# Nanobody substitutions against a DUF6961 family protein

A tryptophan near the N-terminus stood out at the binding site of the target, a DUF6961 family protein from Sphingobium.

Target sequence: MLDDWDLWAAAQQVIKQHGAKAPVYVTQRIGELAAAGDLDGVQAWQAIAERVDQLMDYRTGRPLNKQ

Starting nanobody: QVQLQESGGGLVQAGGSLRLSCAASGNISSIIATGWYRQAPGKEREFVAGITTLGRIDYADSVKGRFTISRDNAKNTVYLQMNSLKPEDTAVYYCAVLALSPRDPSRFIKYWGQGTQVTVSS

Folding the sequences together gives this model.
């Protein structure tokens, strides 16, 4: 299972790989997992998506760095 | 597969120092983060320190200012420098890595070392 440290590391990696498209990527990934019936995958990727949003900080233009 | 080998544990007096090493082998290009965890008798395993390949570092509050995590990319080894050791730091210390699956880059896999004992005597 991914713990809190793992989720932040994963979010950072997603942003590295996808740049500004990271939010689109995570949304598409969640949809794919839901269509496959992989509910544990959906839950994990929703947690990753929340952290991607915080690190990109579209509302303030700065990463929050915290949970 | 990623294999992890911890070393550097042992017995040390309070106030002393130890440096733990976590050497990674196998599919090391897939590693995105390395963490140190510890488990004392009767307690749950807890996060101690972590470092990502992108440079993010974090520490548990109980070790901040005393422990330093670092990475030697050429040796694929992560270190935990533990200074000002206290008896309450006594635990089995584990390294763990978070890696991308080589066949499905949307999956993350966590690999654990076998653990190394750190004992701090008063």
């Amino acid at each position: 299972m991914l713990d809190d440290w793992d989720l932040w590391a994963a979010a950072q990696q997603v942003i590295k790989q996808h740049g500004a498209k990271a939010p689109v990527y995570v949304t598409q990934r969640i949809g794919e997992l839901a269509a496959a019936g992989d509910l544990d995958g959906v839950q994990a990727w929703q947690a990753i998506a929340e952290r991607v949003d915080q690190l990109m900080d579209y509302r303030t233009g700065r990463p929050l760095n915290k949970q | 597969q990623v294999q992890l080998q911890e070393s550097g544990g042992g017995l040390v007096q309070a106030g002393g120092s130890l440096r733990l090493s976590c050497a990674a082998s196998g599919n090391i290009s897939s590693i995105i983060a390395t963490g140190w965890y510890r488990q004392a008798p009767g307690k749950e395993r807890e996060f101690v320190a972590g470092i990502t390949t992108l440079g993010r570092i974090d520490y548990a509050d109980s070790v901040k200012g005393r422990f330093t995590i670092s990475r030697d990319n050429a040796k694929n080894t992560v270190y935990l420098q533990m200074n000002s050791l206290k008896p309450e730091d006594t635990a089995v210390y584990y390294c763990a890595v978070l890696a991308l699956s080589p066949r499905d880059p949307s999956r993350f896999i966590k690999y654990w070392g076998q653990g190394t004992q750190v004992t701090v005597s008063s």

All structures and binding effects here were computed and would need confirming by experiment. Numbering is sequential along each chain, and residues belong to the binder unless marked as the target's.

Initially, Ala33, Phe47, Thr52 and Asp58 surrounded target Trp5, while CDR3 reached charged and hydrophobic patches. Each step was made on the baseline, the best design so far.

## 1. Positions 50 and 108

Once alanine stood in place of Gly50 and tyrosine in place of Phe108, the predicted interaction was severely undermined. No reliable pose emerged. Gly50 had grazed target Trp5, and Phe108 had rested on target Ala10, Trp45 and Ile48, a nonpolar patch that may not accept a hydroxyl.

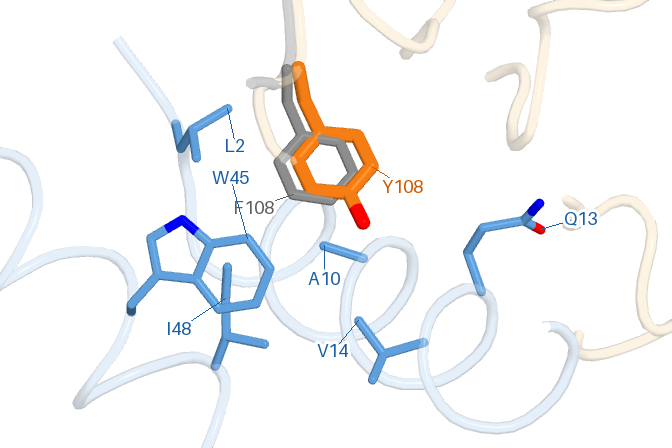
Tyrosine (orange) in place of Phe108 (gray), with target residues including Ala10, Trp45 and Ile48 (blue). These views use one predicted model apiece and draw its polar contacts as dashes; a bond that most other predictions lack is treated as absent in the text.

## 2. Positions 35 and 50

The variant with isoleucine in place of Gly35 and glutamate in place of Gly50 lost much predicted strength against the baseline. It could not be placed confidently. Both glycines had brushed target Trp5, so added side chains may have crowded its ring.

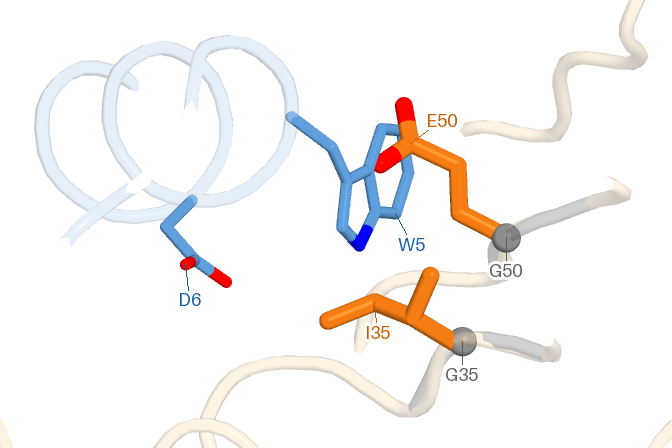
Glutamate in place of Gly50 and isoleucine in place of Gly35, overlaid on the earlier pose beside target Trp5 and Asp6.

## 3. Positions 106 and 110

Relative to the baseline, tyrosine in place of both Ser106 and Lys110 made a far poorer predicted binder. Its pose was uncertain. Ser106 had hydrogen-bonded to target Arg29 and Trp45, and Lys110 had formed salt bridges with target Asp3 and Asp6, which a neutral ring cannot reproduce.

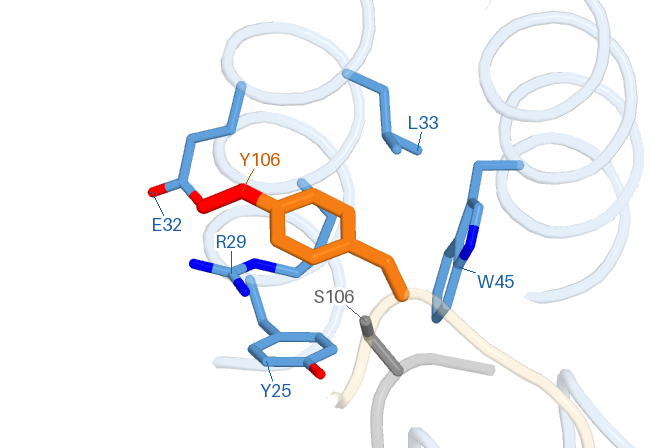
Tyrosine in place of Ser106, near target Arg29 and Trp45.

## 4. Positions 108 and 110

As a result of tryptophan in place of Phe108 and arginine in place of Lys110, much predicted affinity was lost. No dependable pose remained. Aromatic character and positive charge were both conserved, suggesting that shape mattered at one or both CDR3 sites.

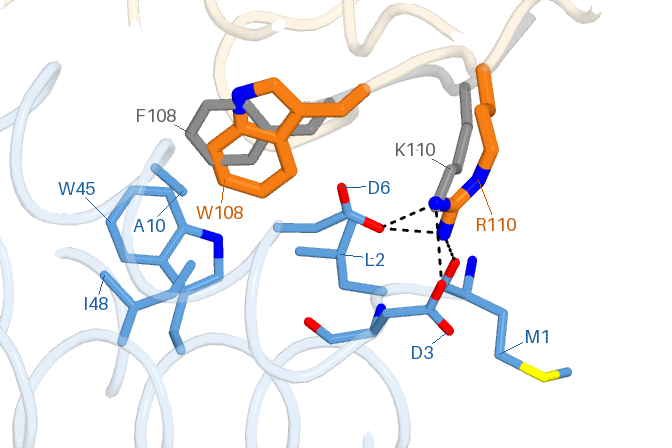
Tryptophan in place of Phe108 and arginine in place of Lys110, near target Asp3, Asp6 and Trp45.

## 5. Positions 52 and 98

With serine in place of Thr52 and isoleucine in place of Leu98, the predicted interaction was roughly preserved. Ser52 kept the hydrogen bond to target Gln12 but left target Ala9, while Ile98 added target Leu2. Arg56 gained target Trp8, and Arg107 paired with target Asp38. The extra contacts brought no clear advantage, and the baseline stayed.

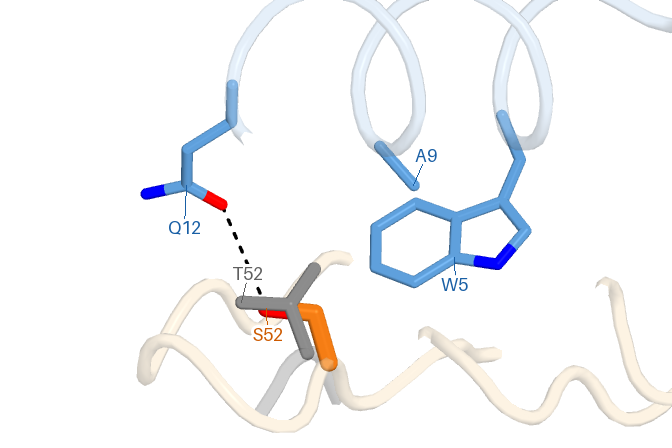
Serine in place of Thr52, near target Trp5, Ala9 and Gln12.

## 6. Positions 50 and 51

The interaction modelled for valine in place of Gly50 and phenylalanine in place of Ile51 was far weaker than the baseline's. Both original CDR2 residues had only skimmed target Trp5. Extra bulk may have distorted this region, though no trustworthy pose showed how.

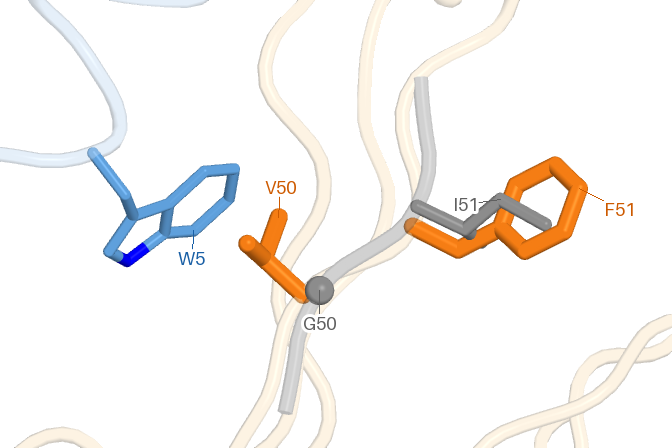
Valine in place of Gly50 and phenylalanine in place of Ile51, beside target Trp5.

## 7. Positions 54 and 108

Compared with the baseline, tryptophan in place of Leu54 and leucine in place of Phe108 gave a much poorer predicted binder. Trp54 added target Ala9 and Gln13 and hydrogen-bonded to target Gln12, whose bond to Thr52 disappeared. Leu108 kept target Ala10 but lost target Trp45 and Ile48, which probably outweighed those gains.

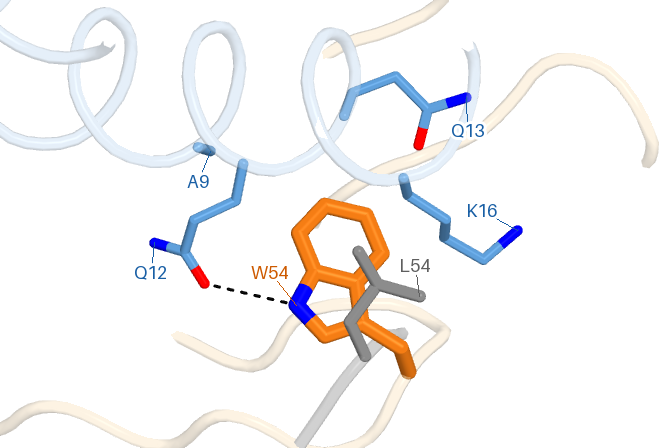
Tryptophan in place of Leu54, near target Ala9, Gln12, Gln13 and Lys16.

## 8. Positions 32 and 52

With histidine in place of Ile32 and isoleucine in place of Thr52, predicted affinity was lost. Position 32 moved from target Gln13 to target Gln12 and Lys16, and Ile52 lacked the hydroxyl to bond with target Gln12. Despite new contacts elsewhere, Ala33 left target Trp5 and Asp104 lost its salt bridge to target Arg29, suggesting a shifted binder.

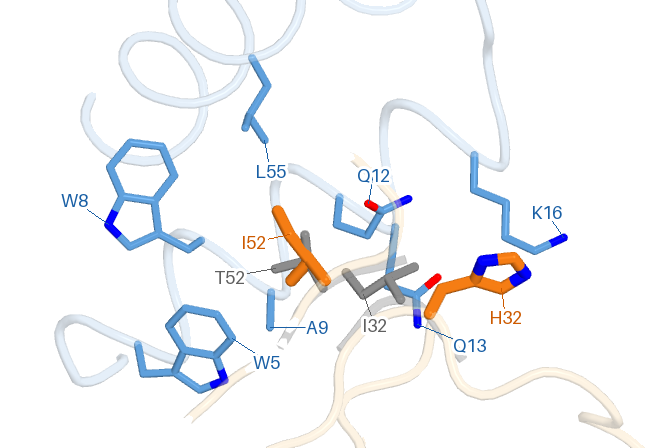
Isoleucine in place of Thr52 and histidine in place of Ile32, near target Trp5, Gln12 and Lys16, with the old binder overlaid on the new pose.

## 9. Positions 33 and 52

Once tryptophan stood in place of Ala33 and glutamine in place of Thr52, the predicted interaction was undermined. Trp33 added target Ala9 and a hydrogen bond to target Asp6. Gln52, however, gave up target Trp5 and Gln12, perhaps being too long for that spot.

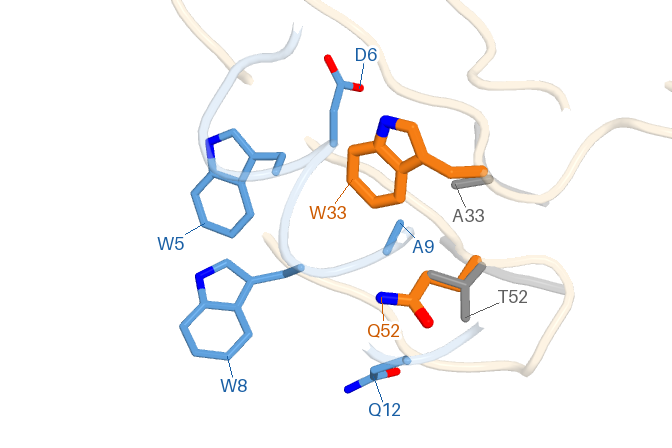
Glutamine in place of Thr52 and tryptophan in place of Ala33, near target Trp5, Asp6 and Gln12.

## 10. Positions 56 and 104

The variant with glutamine in place of Arg56 and phenylalanine in place of Asp104 gained predicted strength over the baseline. Arg56 had hardly engaged the target, whereas Gln56 packed against target Gln12 and hydrogen-bonded to it as Thr52's bond lapsed. Phe104 traded the salt bridge with target Arg29 for packing on target Glu32, possibly relieving repulsion between two acids. Nearby, Pro105 met target Leu33 and Arg107 paired with target Asp38. Both substitutions were carried forward, their separate contributions unknown.

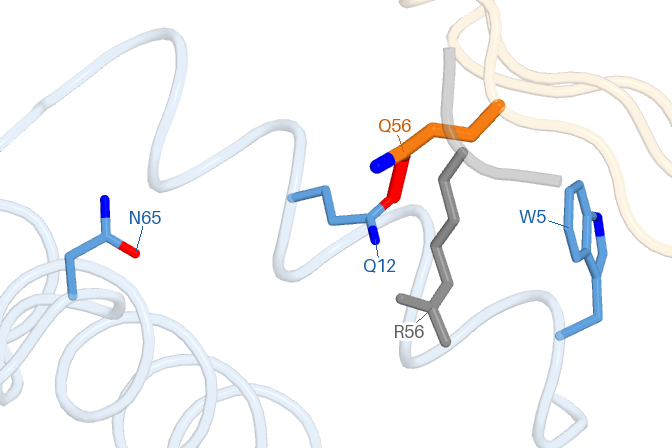
Glutamine in place of Arg56, near target Trp5 and Gln12.

## 11. Positions 32 and 106

Relative to the new baseline, valine in place of Ile32 and threonine in place of Ser106 made a better predicted binder. Val32, in CDR1, still leaned on target Gln13. Ser106 had by then retained only its backbone hydrogen bond with target Trp45. Thr106 kept it and packed against target Arg29, plausibly through the added methyl group. Both substitutions joined the baseline.

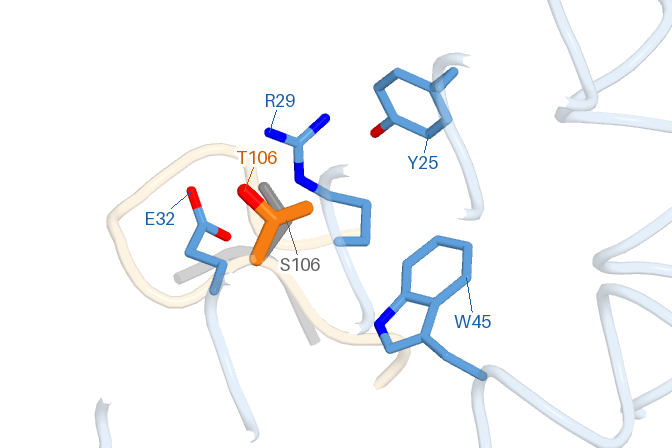
Threonine in place of Ser106, near target Arg29 and Trp45.

## 12. Positions 50 and 54

As a result of glutamate in place of Gly50 and isoleucine in place of Leu54, predicted affinity fell sharply. No pose was convincing. Leu54 had lain against target Lys16, and its replacement was mild, so a charged side chain beside target Trp5 seemed the likelier cause.

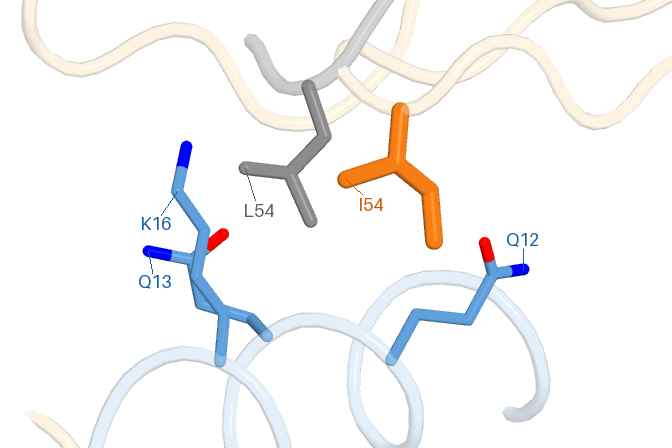
Isoleucine in place of Leu54, near target Gln12, Gln13 and Lys16.

## 13. Positions 53 and 98

Once isoleucine stood in place of Thr53 and phenylalanine in place of Leu98, the modelled interaction was greatly weakened. Placement became unreliable. Thr53 had only grazed target Gln13, while Leu98 had fitted against target Asp6 and Ala10, where a rigid ring may have lacked room.

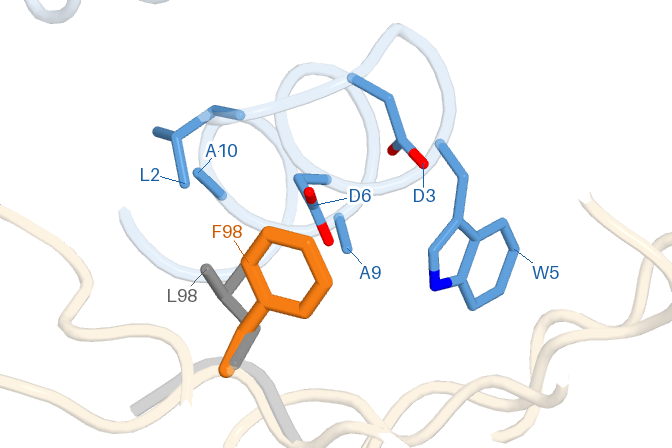
Phenylalanine in place of Leu98, overlaid on the earlier pose near target Asp6 and Ala10.

## 14. Positions 51 and 104

The variant with proline in place of Ile51 and alanine in place of Phe104 lost much predicted strength against the baseline. Position 51 gained a backbone hydrogen bond with target Trp5, but Leu54 left target Lys16 and Gln56 lost its bond to target Gln12, suggesting a reshaped CDR2. Ala104 no longer reached target Glu32.

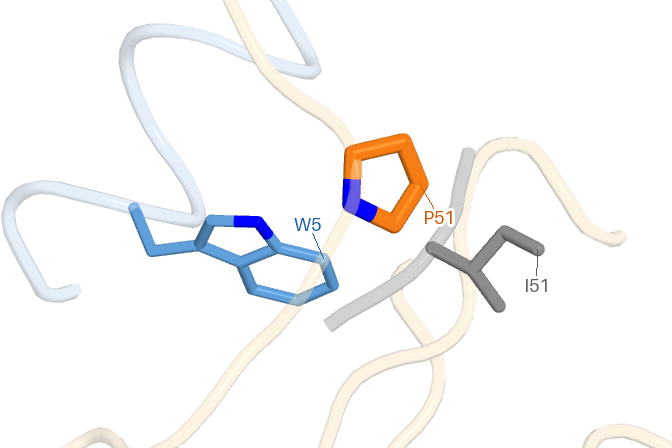
Proline in place of Ile51, beside target Trp5.

## 15. Positions 53 and 110

Against the baseline, glutamine in place of Thr53 and asparagine in place of Lys110 made a far poorer predicted binder. The complex could not be modelled confidently. Thr53 had been peripheral, so removing the positive charge facing target Asp3 and Asp6 was the more plausible cause.

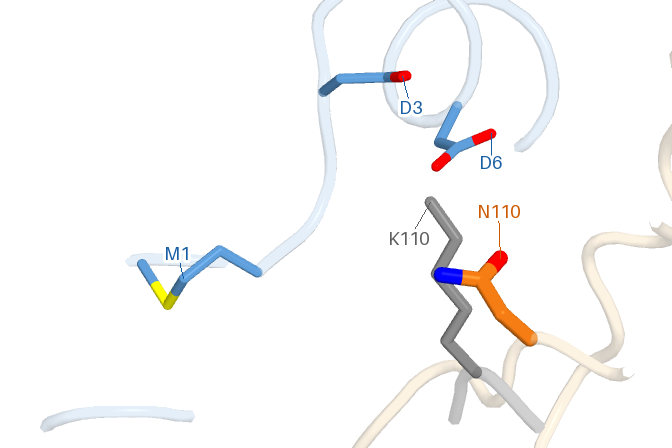
Asparagine in place of Lys110, near target Met1, Asp3 and Asp6.

## 16. Positions 54 and 98

As a result of phenylalanine in place of Leu54 and methionine in place of Leu98, computed affinity was lost. Phe54 added target Gln13, Met98 added target Leu2 and Ala9, and both kept their earlier partners. The contacts did not explain the decline.

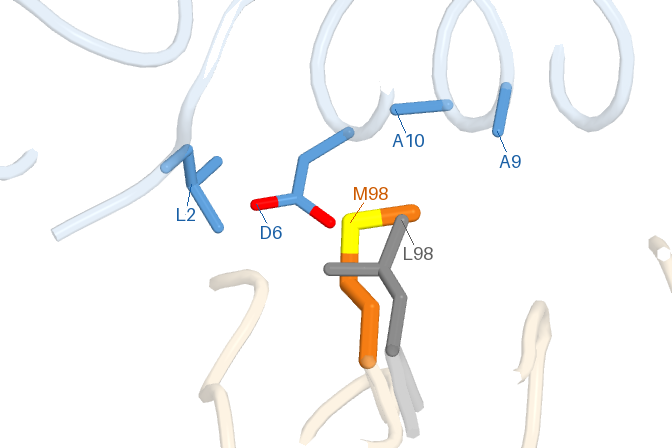
Methionine in place of Leu98, near target Leu2, Asp6, Ala9 and Ala10.

## 17. Positions 32 and 54

With tyrosine in place of Val32 and phenylalanine in place of Leu54, the predicted interaction was undermined. Tyr32 kept target Gln13 and hydrogen-bonded to target Gln17, while Phe54 covered target Gln13 and Lys16. The contacts again offered no explanation, although Phe54 was shared with the previous step.

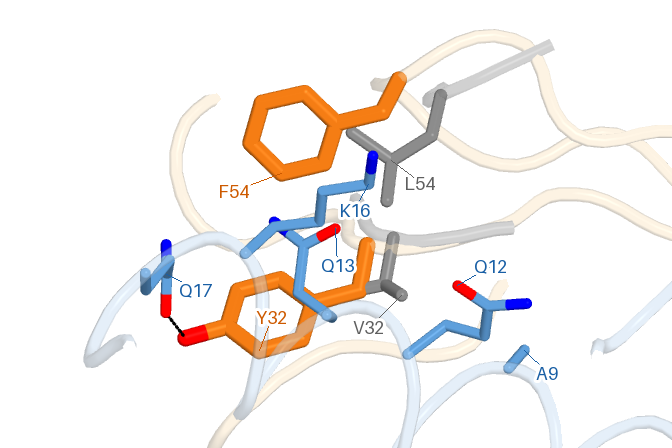
Phenylalanine in place of Leu54 and tyrosine in place of Val32, near target Gln13, Lys16 and Gln17.

## 18. Positions 50 and 108

The variant with serine in place of Gly50 and isoleucine in place of Phe108 fell far below the baseline in predicted strength. It had no credible pose. Phe108 had spanned target Ala10, Val14, Trp45 and Ile48, a patch isoleucine may have underfilled, and serine may have crowded target Trp5.

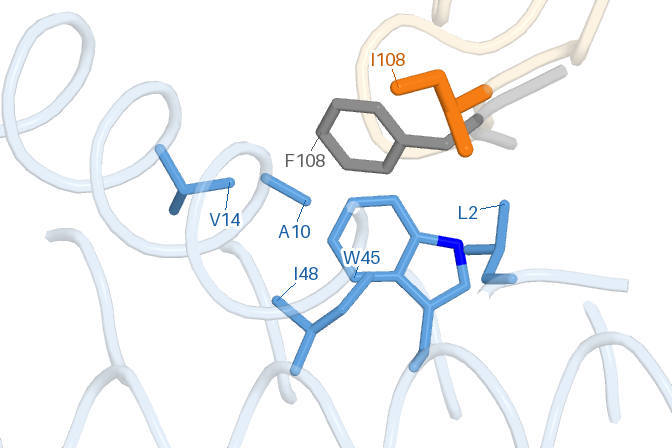
Isoleucine in place of Phe108, overlaid on the earlier pose near target Ala10, Val14, Trp45 and Ile48.

## The resulting design

The best design carried Val32, Gln56, Phe104 and Thr106, from steps 10 and 11. It had a confidently modelled interface and was predicted to bind far better than the start.

Final sequence: QVQLQESGGGLVQAGGSLRLSCAASGNISSIVATGWYRQAPGKEREFVAGITTLGQIDYADSVKGRFTISRDNAKNTVYLQMNSLKPEDTAVYYCAVLALSPRFPTRFIKYWGQGTQVTVSS

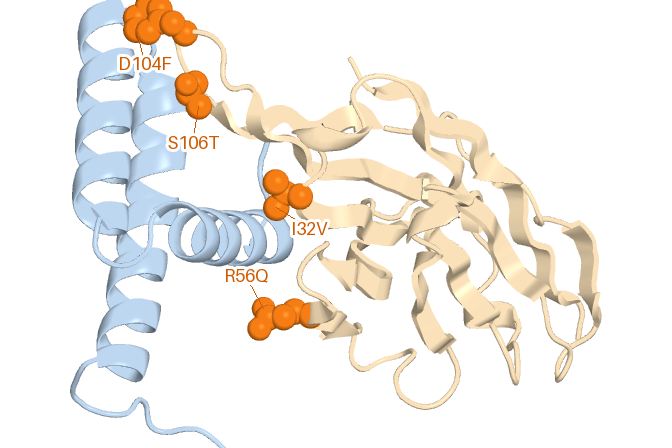
The final complex, with the target pale blue, the binder pale orange and side chains differing from the start as orange spheres.

Because substitutions came in pairs, preferences at single positions remained inferences. The predictions favored phenylalanine at 108 against the hydrophobic patch around target Trp45, and lysine at 110 between target Asp3 and Asp6, supported by Tyr37 and an aliphatic residue at 98. Around target Trp5, they favored glycine at 50 and a small hydroxyl side chain at 52, alongside Ala33, Phe47 and Asp58. They also favored a neutral hydrogen-bonding group at 56 for target Gln12 together with a ring at 104 against target Glu32, and compact branched residues at 32 and 106.

The predictions disfavored every variant that added a side chain at 50 or replaced Phe108 or Lys110, even conservatively. They also argued against aromatic residues at 32, 33, 54 or 98, even when these added contacts.